# Mutating a minibinder against N-methylglutamate synthase subunit B

The target is N-methylglutamate synthase subunit B from Paracoccaceae.

Target sequence: MQTFDLEARGLRDLNSTLQAQKDATNQTAWEIVNARGSHAIAVGLDAPIEVTVKGSTGYYCGGMNKQATIHIDGSAGPGVAENMMSGTVIVEGDASQYAGATGHGGLLVIKGNASSRCGISMKGLDIVVHGNIGHMSAFMAQSGNLVVCGDAGDALGDSLYEARLFVRGAVKSLGADCEEKEMRPEHLEILRDLLERAGCDAKPEEFRRYGSARKLYNFDVDNAAAY

Starting minibinder: MEDEFFDEEAIKELRKAMKALEKYVDEGKVSELAFIVYQALSSWVMYLIAANGADDPEVEELMEMLIRIAEEFERVEEEQQ

This is the structural model for those sequences.
């Protein structure tokens, strides 16, 4: 376990140190203390390391993540895990706007609430929110899964493509090109796996699924419901 | 990543685009299109952080600019609600 104190050493030194880690590193566990809302903590990581941030973070924590597992033991500011490609980011508290925006792969877990525009433009990221999400979540999401164990705000899934949205609670309104879809056995399996990996106790059968209306409007194909 | 997106000329063009978006948002012109542009610029800055390292002063300046734009974007949206 390596401990990095942001009060004693700066953010530049932290991120350069973590970015220097490579696949063969033997320094696989890191603890960051005195985060105090600092921006861009643990951005651009590309090694199979575990990083625990003690306290709340500002913008972009865990952005551009590859391979790393990043635990935020606090709340996260806007853009947590933005543009992540693989690995795992876990927020123990609440996240702010744009959580997981543009994510291409991996898993983002938010144990509290997220805010507006959760998962926007994601292409292959999986997001599990134990609490609620805000307005315009999953805007322009192309693929991946967004699982919400609480409620969703206005305009859920506006301009949605092939991403799957699973919401346990109420949905205030659906966005353009988003509609409720049948929950099929393959969706229950995906959802069960994600809920287990995210430590969420909700059961898959409690959720409704939402997906793109565009394919159903223009063309009926055998696998359209799988999206 | 392509080297032409990280050279001095490309960064200069990125800064121009960010200033244009900031002006647009400052005038209260918040829309889905403006937010799409914001996301593209945000992604470009994230790639710069990954490519040039967190300690590059120019990358830090761009990140701070992006944060100011994001904060103004949200302030304008709150006023429109």
């Amino acid at each position: 376990m390596q401990t990095f104190d942001l009060e004693a050493r700066g953010l530049r030194d932290l991120n350069s140190t973590l970015q220097a880690q490579k696949d063969a590193t033997n320094q696989t566990a890191w603890e960051i203390v005195n985060a105090r809302g600092s921006h861009a903590i643990a951005v651009g990581l590309d090694a199979p390391i575990e990083v625990t941030v003690k306290g709340s973070t500002g913008y972009y924590c865990g952005g551009m993540n590859k391979q790393a597992t990043i635990h935020i033991d606090g709340s996260a500011g806007p853009g947590v895990a933005e543009n992540m490609m693989s690995g795992t980011v876990i927020v123990e508290g609440d996240a702010s706007q744009y959580a997981g925006a543009t994510g291409h792969g991996g898993l983002l877990v938010i144990k509290g609430n997220a805010s507006s525009r959760c998962g926007i433009s994601m292409k292959g990221l999986d997001i599990v929110v134990h609490g609620n999400i805000g307005h315009m979540s999953a805007f322009m999401a192309q693929s991946g899964n967004l699982v919400v164990c609480g409620d969703a705000g206005d305009a859920l899934g506006d301009s949605l493509y092939e991403a799957r949205l699973f919401v346990r609670g109420a949905v205030k309104s659906l966005g353009a090109d988003c509609e409720e879809k049948e929950m099929r056995p393959e969706h229950l399996e995906i959802l069960r796996d994600l809920l287990e990996r995210a430590g969420c106790d909700a059961k898959p059968e409690e959720f409704r699924r939402y997906g793109s209306a565009r394919k159903l409007y223009n063309f009926d194909v055998d696998n359209a419901a799988a999206y | 990543m392509e080297d032409e997106f990280f050279d001095e000329e490309a960064i200069k063009e990125l800064r121009k685009a960010m200033k244009a978006l900031e002006k647009y948002v400052d005038e209260g012109k918040v829309s889905e299109l403006a937010f799409i542009v914001y996301q593209a610029l945000s992604s470009w800055v994230m790639y710069l952080i990954a490519a040039n390292g967190a300690d590059d002063p120019e990358v830090e300046e761009l990140m701070e600019m992006l944060i100011r734009i994001a904060e103004e974007f949200e302030r304008v949206e709150e006023e429109q609600q």

Every structure and binding change here is a computational prediction, not a measurement.

## 1. I36L+Y38F+S43N+E60K

On binder helix 2, Ile36 rests against target Phe139 and Met140, Tyr38 hydrogen-bonds to target Tyr60, and Ser43 grazes target Glu82, Asn83 and Thr102. On helix 3, Glu60 forms a salt bridge with target Arg12. The modeled complex suggests that these mutations together leave binding about unchanged, so the starting design remains the template, the best design so far.

Leu36 keeps the same partners, Phe38 trades its hydrogen bond for packing on target Tyr98, Asn43 hydrogen-bonds to Thr102, and Lys60 finds no lasting partner. Gains and losses may cancel.

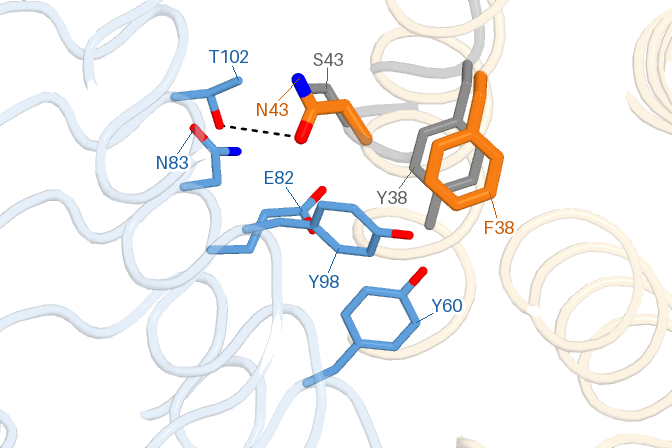
S43N and Y38F near target Tyr60, Glu82, Tyr98 and Thr102, with old side chains gray, new ones orange and target residues blue. In every panel, a dashed line is a polar contact in that particular model; some don't hold up in repeat predictions, and the text doesn't count them.

## 2. E60K

This charge reversal at binder Glu60, the partner of target Arg12, now comes alone. Should the binder carry it, predicted affinity holds steady, and the template stays.

Lys60 again makes no stable contact, while binder Met46 picks up target Val43 and Gly63. The salt bridge seems dispensable, perhaps because water competes for exposed charges.

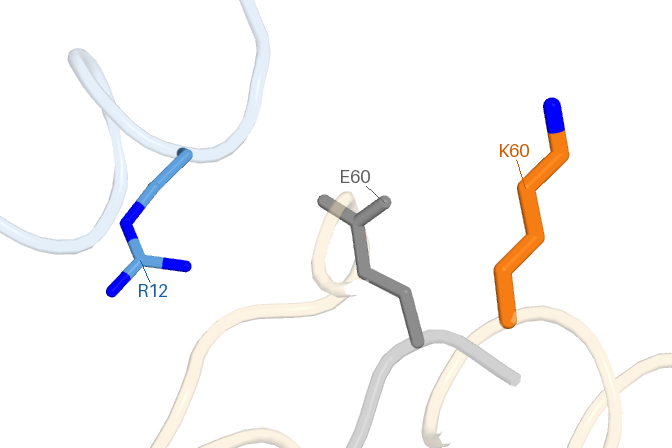
E60K beside target Arg12.

## 3. L66V

Binder Leu66, on helix 3, leans on target Tyr60. Carrying valine here, the binder forms a predicted interaction that roughly matches the template's, and the mutation is not kept.

The shorter side chain meets target Tyr59 instead. Binder Tyr38 and Ser42 lose their hydrogen bonds and Ile49 leaves target Val43, but binder Ser43 gains a bond to target Glu82. The interface apparently absorbs some rearrangement.

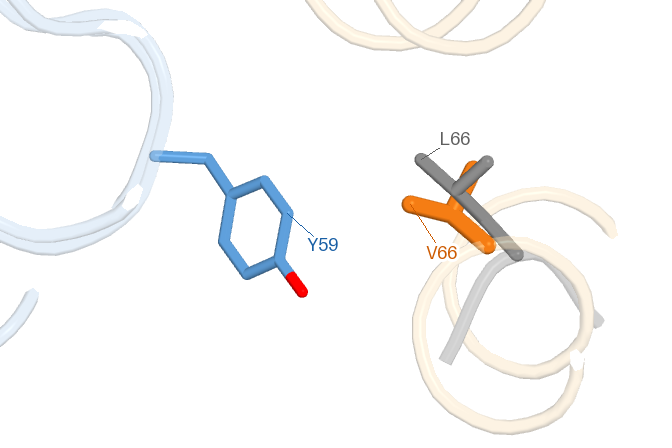
L66V near target Tyr59, with the old binder laid onto the new pose.

## 4. I67L

Binder Ile67, also on helix 3, lies against target His39 and Tyr59. Changing it to leucine appears detrimental to predicted binding, so isoleucine stays.

Leu67 keeps Tyr59 but loses His39. Binder Tyr38 also gives up its hydrogen bond and replaces Phe35 against target Tyr98. The two isomers branch at different carbons, so this spot probably selects for shape as well as hydrophobicity.

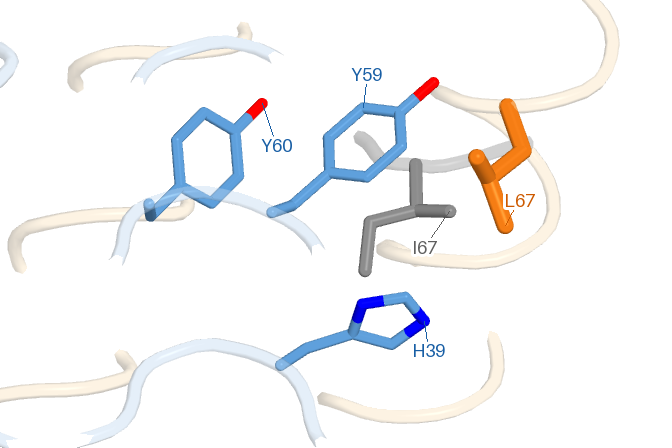
I67L among target His39, Tyr59 and Tyr60.

## 5. E32F+F35A+S42R+E74L

On helix 2, binder Glu32 touches target Met136 and Phe139 near the like-charged Asp158, Phe35 lies against target Tyr98, Arg117 and Ile120, and Ser42 hydrogen-bonds to target Glu82. On helix 3, Glu74 hydrogen-bonds to target Gln97. This variant is predicted to bind far less strongly than the template and is dropped.

It has no reliable modeled placement, so its contacts are unknown. Removing an aromatic ring or crowding a serine's site with arginine could each be costly, but neither is isolated.

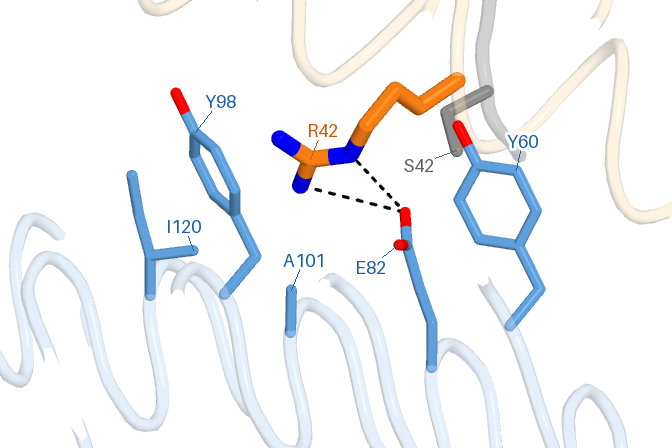
S42R with target Tyr60, Glu82, Tyr98, Ala101 and Ile120.

## 6. E32I+A50I+P57R+E74T

Binder Glu32, by target Met136 and Phe139, and Glu74, by target Gln97, change again. They are joined by Ala50 on helix 2, which brushes target Gly44 and Met64, and Pro57 on helix 3, which has no regular partner. As far as predicted binding goes, the set is detrimental, and it is discarded.

The binder's position is again uncertain. This variant and the previous one both replace Glu32 and Glu74, which casts suspicion on those changes without proving either responsible.

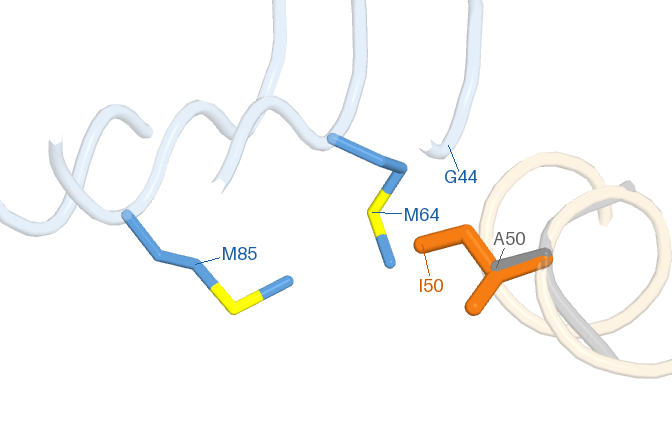
A50I near target Gly44, Met64 and Met85, with the variant laid onto the template's pose.

## 7. A54P

Binder Ala54 sits in the loop between helices 2 and 3, touching target Asn15. The modeled complex suggests that proline makes little difference to binding, and the template stands.

Pro54 contacts target Leu11 and Ala40 instead. The loop seems to accept the rigid ring, exchanging one small contact patch for another.

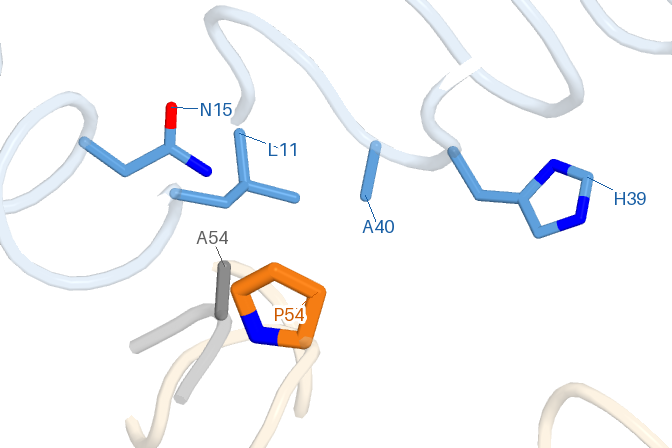
A54P near target Leu11, Asn15 and Ala40, with the old binder laid onto the new pose.

## 8. A54V

The same binder alanine, next to target Asn15, becomes valine. With this mutation, affinity is expected to stay about level, so alanine remains.

Val54 reaches target Leu11. As with proline, a little more hydrophobic surface here apparently adds little.

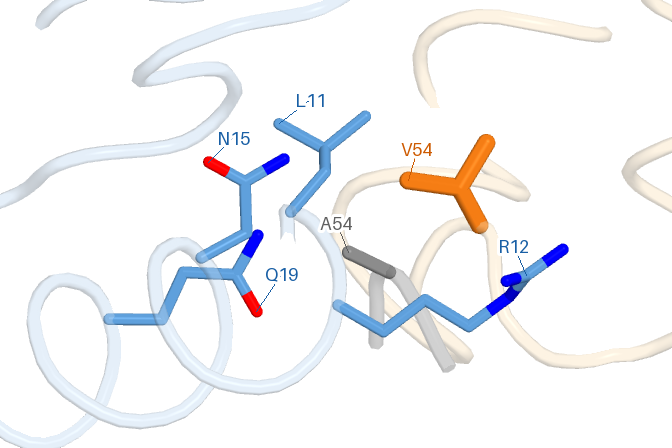
A54V beside target Leu11, Arg12, Asn15 and Gln19.

## 9. Q39Y+Y47N+G53H+L66E

Binder Gln39 and Tyr47, on helix 2, contact target Ile120 and Met64 respectively. Loop residue Gly53 skims target Gln19, and Leu66 rests on target Tyr60. Carrying these mutations, the binder forms a weaker predicted interaction than the template, which is retained.

Tyr39 adds target Thr102, but Asn47 hardly reaches Met64 and His53 has no consistent partner. Glu66 hydrogen-bonds to Tyr60 while bringing negative charge close to target Glu82. Lost packing and repulsion are both plausible causes.

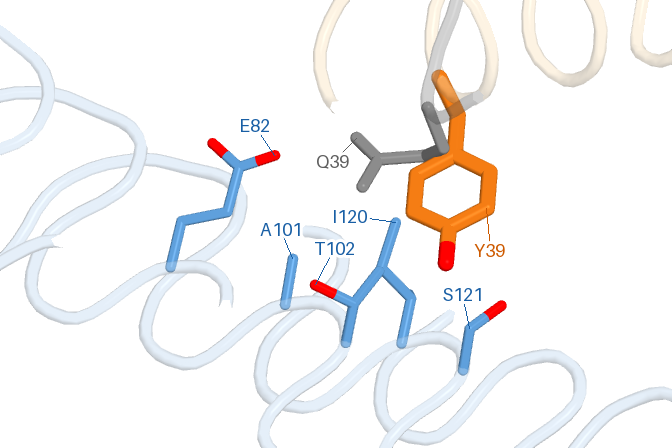
Q39Y among target Glu82, Ala101, Thr102, Ile120 and Ser121.

## 10. I36M

Binder Ile36 covers the hydrophobic target pair Phe139 and Met140. Methionine here appears inconsequential for predicted binding and is not adopted.

Met36 only grazes the pair. Together with the earlier leucine, this suggests some latitude in hydrophobic shape.

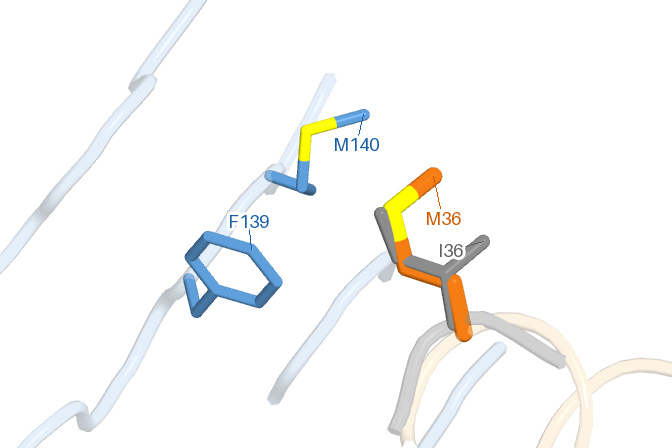
I36M beside target Phe139 and Met140.

## 11. E77M

Binder Glu77, on helix 3, forms a salt bridge with target Arg117. The methionine variant is predicted to bind about as strongly as the template, which stays.

Met77 loses the charge pairing and makes only glancing contact with Arg117. This salt bridge, too, seems optional.

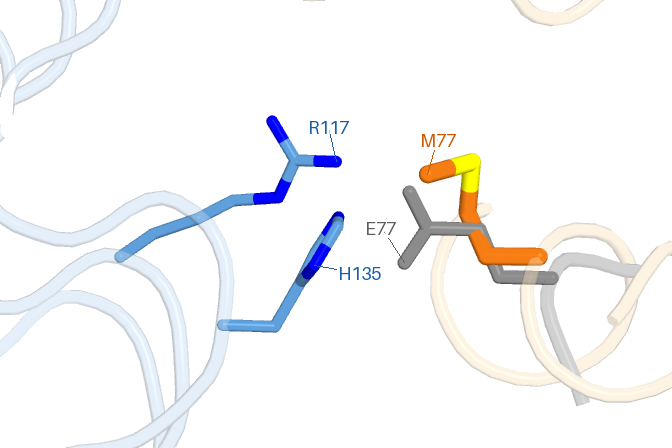
E77M near target Arg117 and His135.

## 12. A70S

Binder Ala70, on helix 3, sits against target Tyr59. As far as predicted binding goes, serine is beneficial, and this variant becomes the template.

Ser70 keeps that packing and hydrogen-bonds to target Tyr59 and Tyr98, while binder Tyr38 gains contact with Tyr98. The likely advantage is a hydroxyl that reaches polar partners while adding little bulk.

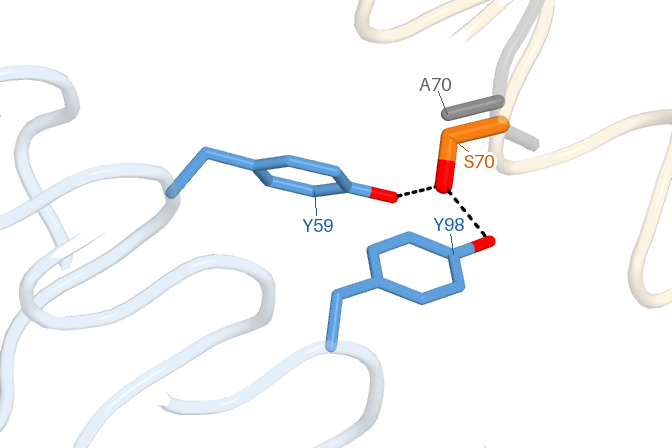
A70S beside target Tyr59 and Tyr98.

## 13. D56L

Binder Asp56 is a loop residue with no persistent target contact. The modeled complex suggests that leucine leaves binding much as it was, so the A70S template stands.

Leu56 finds no partner either. A hydrophobic side chain presumably needs a surface to cover before it can help.

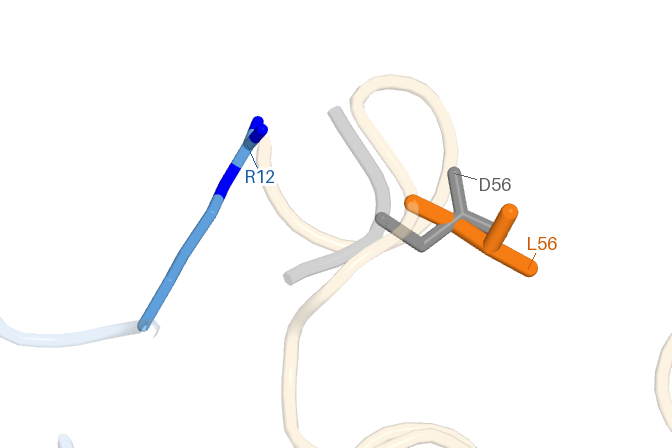
D56L with target Arg12.

## 14. E32R

In the current template, binder Glu32 forms a salt bridge with target Arg117 and touches Met136 and Phe139. Should the binder carry arginine here, its predicted affinity falls, so glutamate stays.

Arg32 keeps Phe139 and pairs with target Asp158, but loses Arg117 and Met136. The new salt bridge apparently does not replace glutamate's combination of charge and packing. That fits the losses in variants 5 and 6, which also lack Glu32.

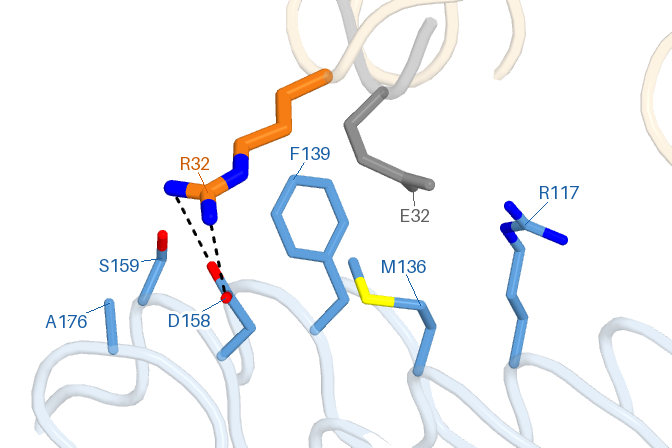
E32R among target Arg117, Met136, Phe139 and Asp158.

## 15. M46I

Binder Met46, on helix 2, nestles against target Tyr60, Met64 and Glu82. Carrying isoleucine, the binder forms a stronger predicted interaction than the template, and M46I is carried forward with A70S.

Ile46 keeps those partners and adds target Gly63. Binder Ser42 now leans on Tyr60 and Ser43 hydrogen-bonds to Glu82, although Gln39 and Met63 lose contact with target Ile120 and Ala40 respectively. Met46 also reaches Gly63 in variants that bring no gain, so isoleucine's compact, less flexible shape may matter more than that contact.

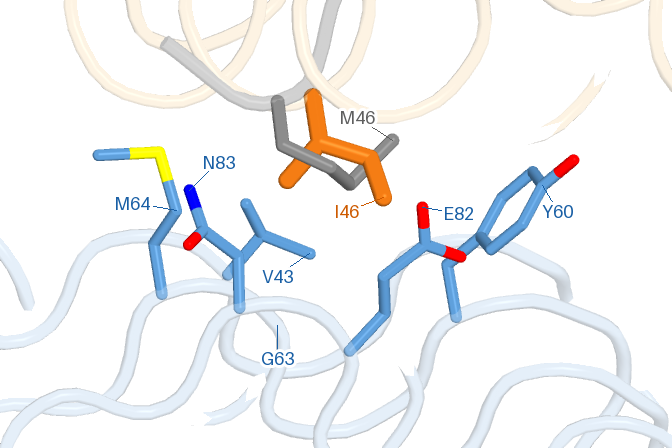
M46I among target Tyr60, Gly63, Met64 and Glu82.

## 16. Y38F+Q39I+S43D+E77D

Binder Tyr38 hydrogen-bonds to target Tyr60 and touches Tyr98, while Gln39 only brushes target Glu82, Tyr98, Ala101 and Thr102. Binder Ser43 hydrogen-bonds to Glu82, and Glu77 pairs with target Arg117. The combined mutations appear beneficial to predicted binding, and all are kept.

Phe38 retains Tyr98, and Ile39 settles against target Tyr98, Ala101 and Ile120. Asp43 contacts target Asn83 and hydrogen-bonds to Thr102, despite the like charge of Glu82. Asp77 keeps the salt bridge and adds a hydrogen bond to target His135. Target Gln97 switches its hydrogen bond from binder Glu74 to Ser70. Better hydrophobic packing and new polar contacts may both contribute, but no single mutation can take the credit.

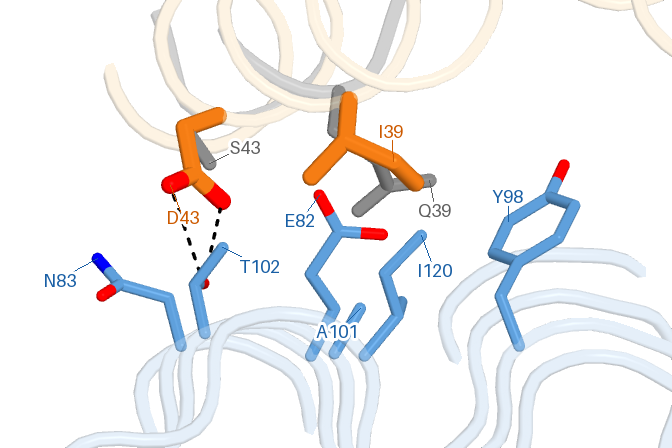
Q39I and S43D among target Glu82, Asn83, Tyr98, Ala101, Thr102 and Ile120.

## The resulting design

The best design is Y38F+Q39I+S43D+M46I+A70S+E77D. It is predicted to bind far better than the start, with a confidently modeled interface.

Final sequence: MEDEFFDEEAIKELRKAMKALEKYVDEGKVSELAFIVFIALSDWVIYLIAANGADDPEVEELMEMLIRISEEFERVDEEQQ

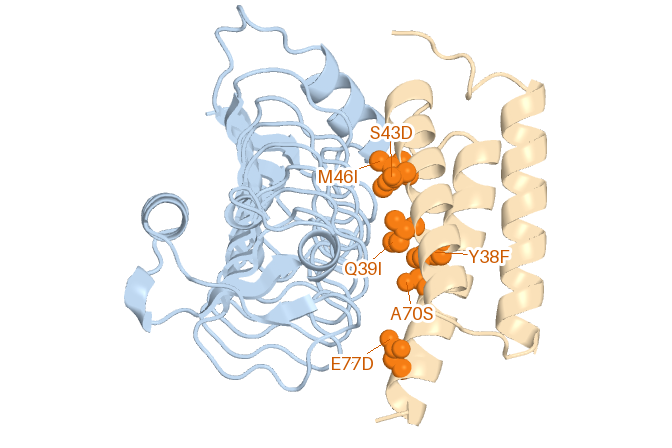
The final complex, with the target pale blue, the binder pale orange and side chains that differ from the start as orange spheres.

## What this target wants

The predictions favor a largely hydrophobic face on binder helix 2. Phe35, Ile36, Phe38 and Ile39 cover the target patch formed by Tyr98, Ala101, Ile120, Phe139 and Met140, while Ile46 and Tyr47 meet the region around target Met64. Shape counts: isoleucine is preferred to methionine at binder position 46, and to leucine at position 67, against target His39 and Tyr59.

Among the binder's polar residues, single mutations support a small hydroxyl at position 70, facing target Tyr59 and Tyr98, and glutamate at position 32, by target Arg117. Asp43 and Asp77 are supported only as part of a group. The salt bridges from binder positions 60 and 77 each look dispensable, and the hydrophobic swaps at loop positions 54 and 56 bring no gain.

The predictions argue against reversing the charge at binder position 32. More tentatively, since these changes come only in combinations, they discourage shrinking binder Phe35 or Tyr47, enlarging Ser42 or Ala50, replacing Glu74, or placing an acid at position 66 near target Glu82.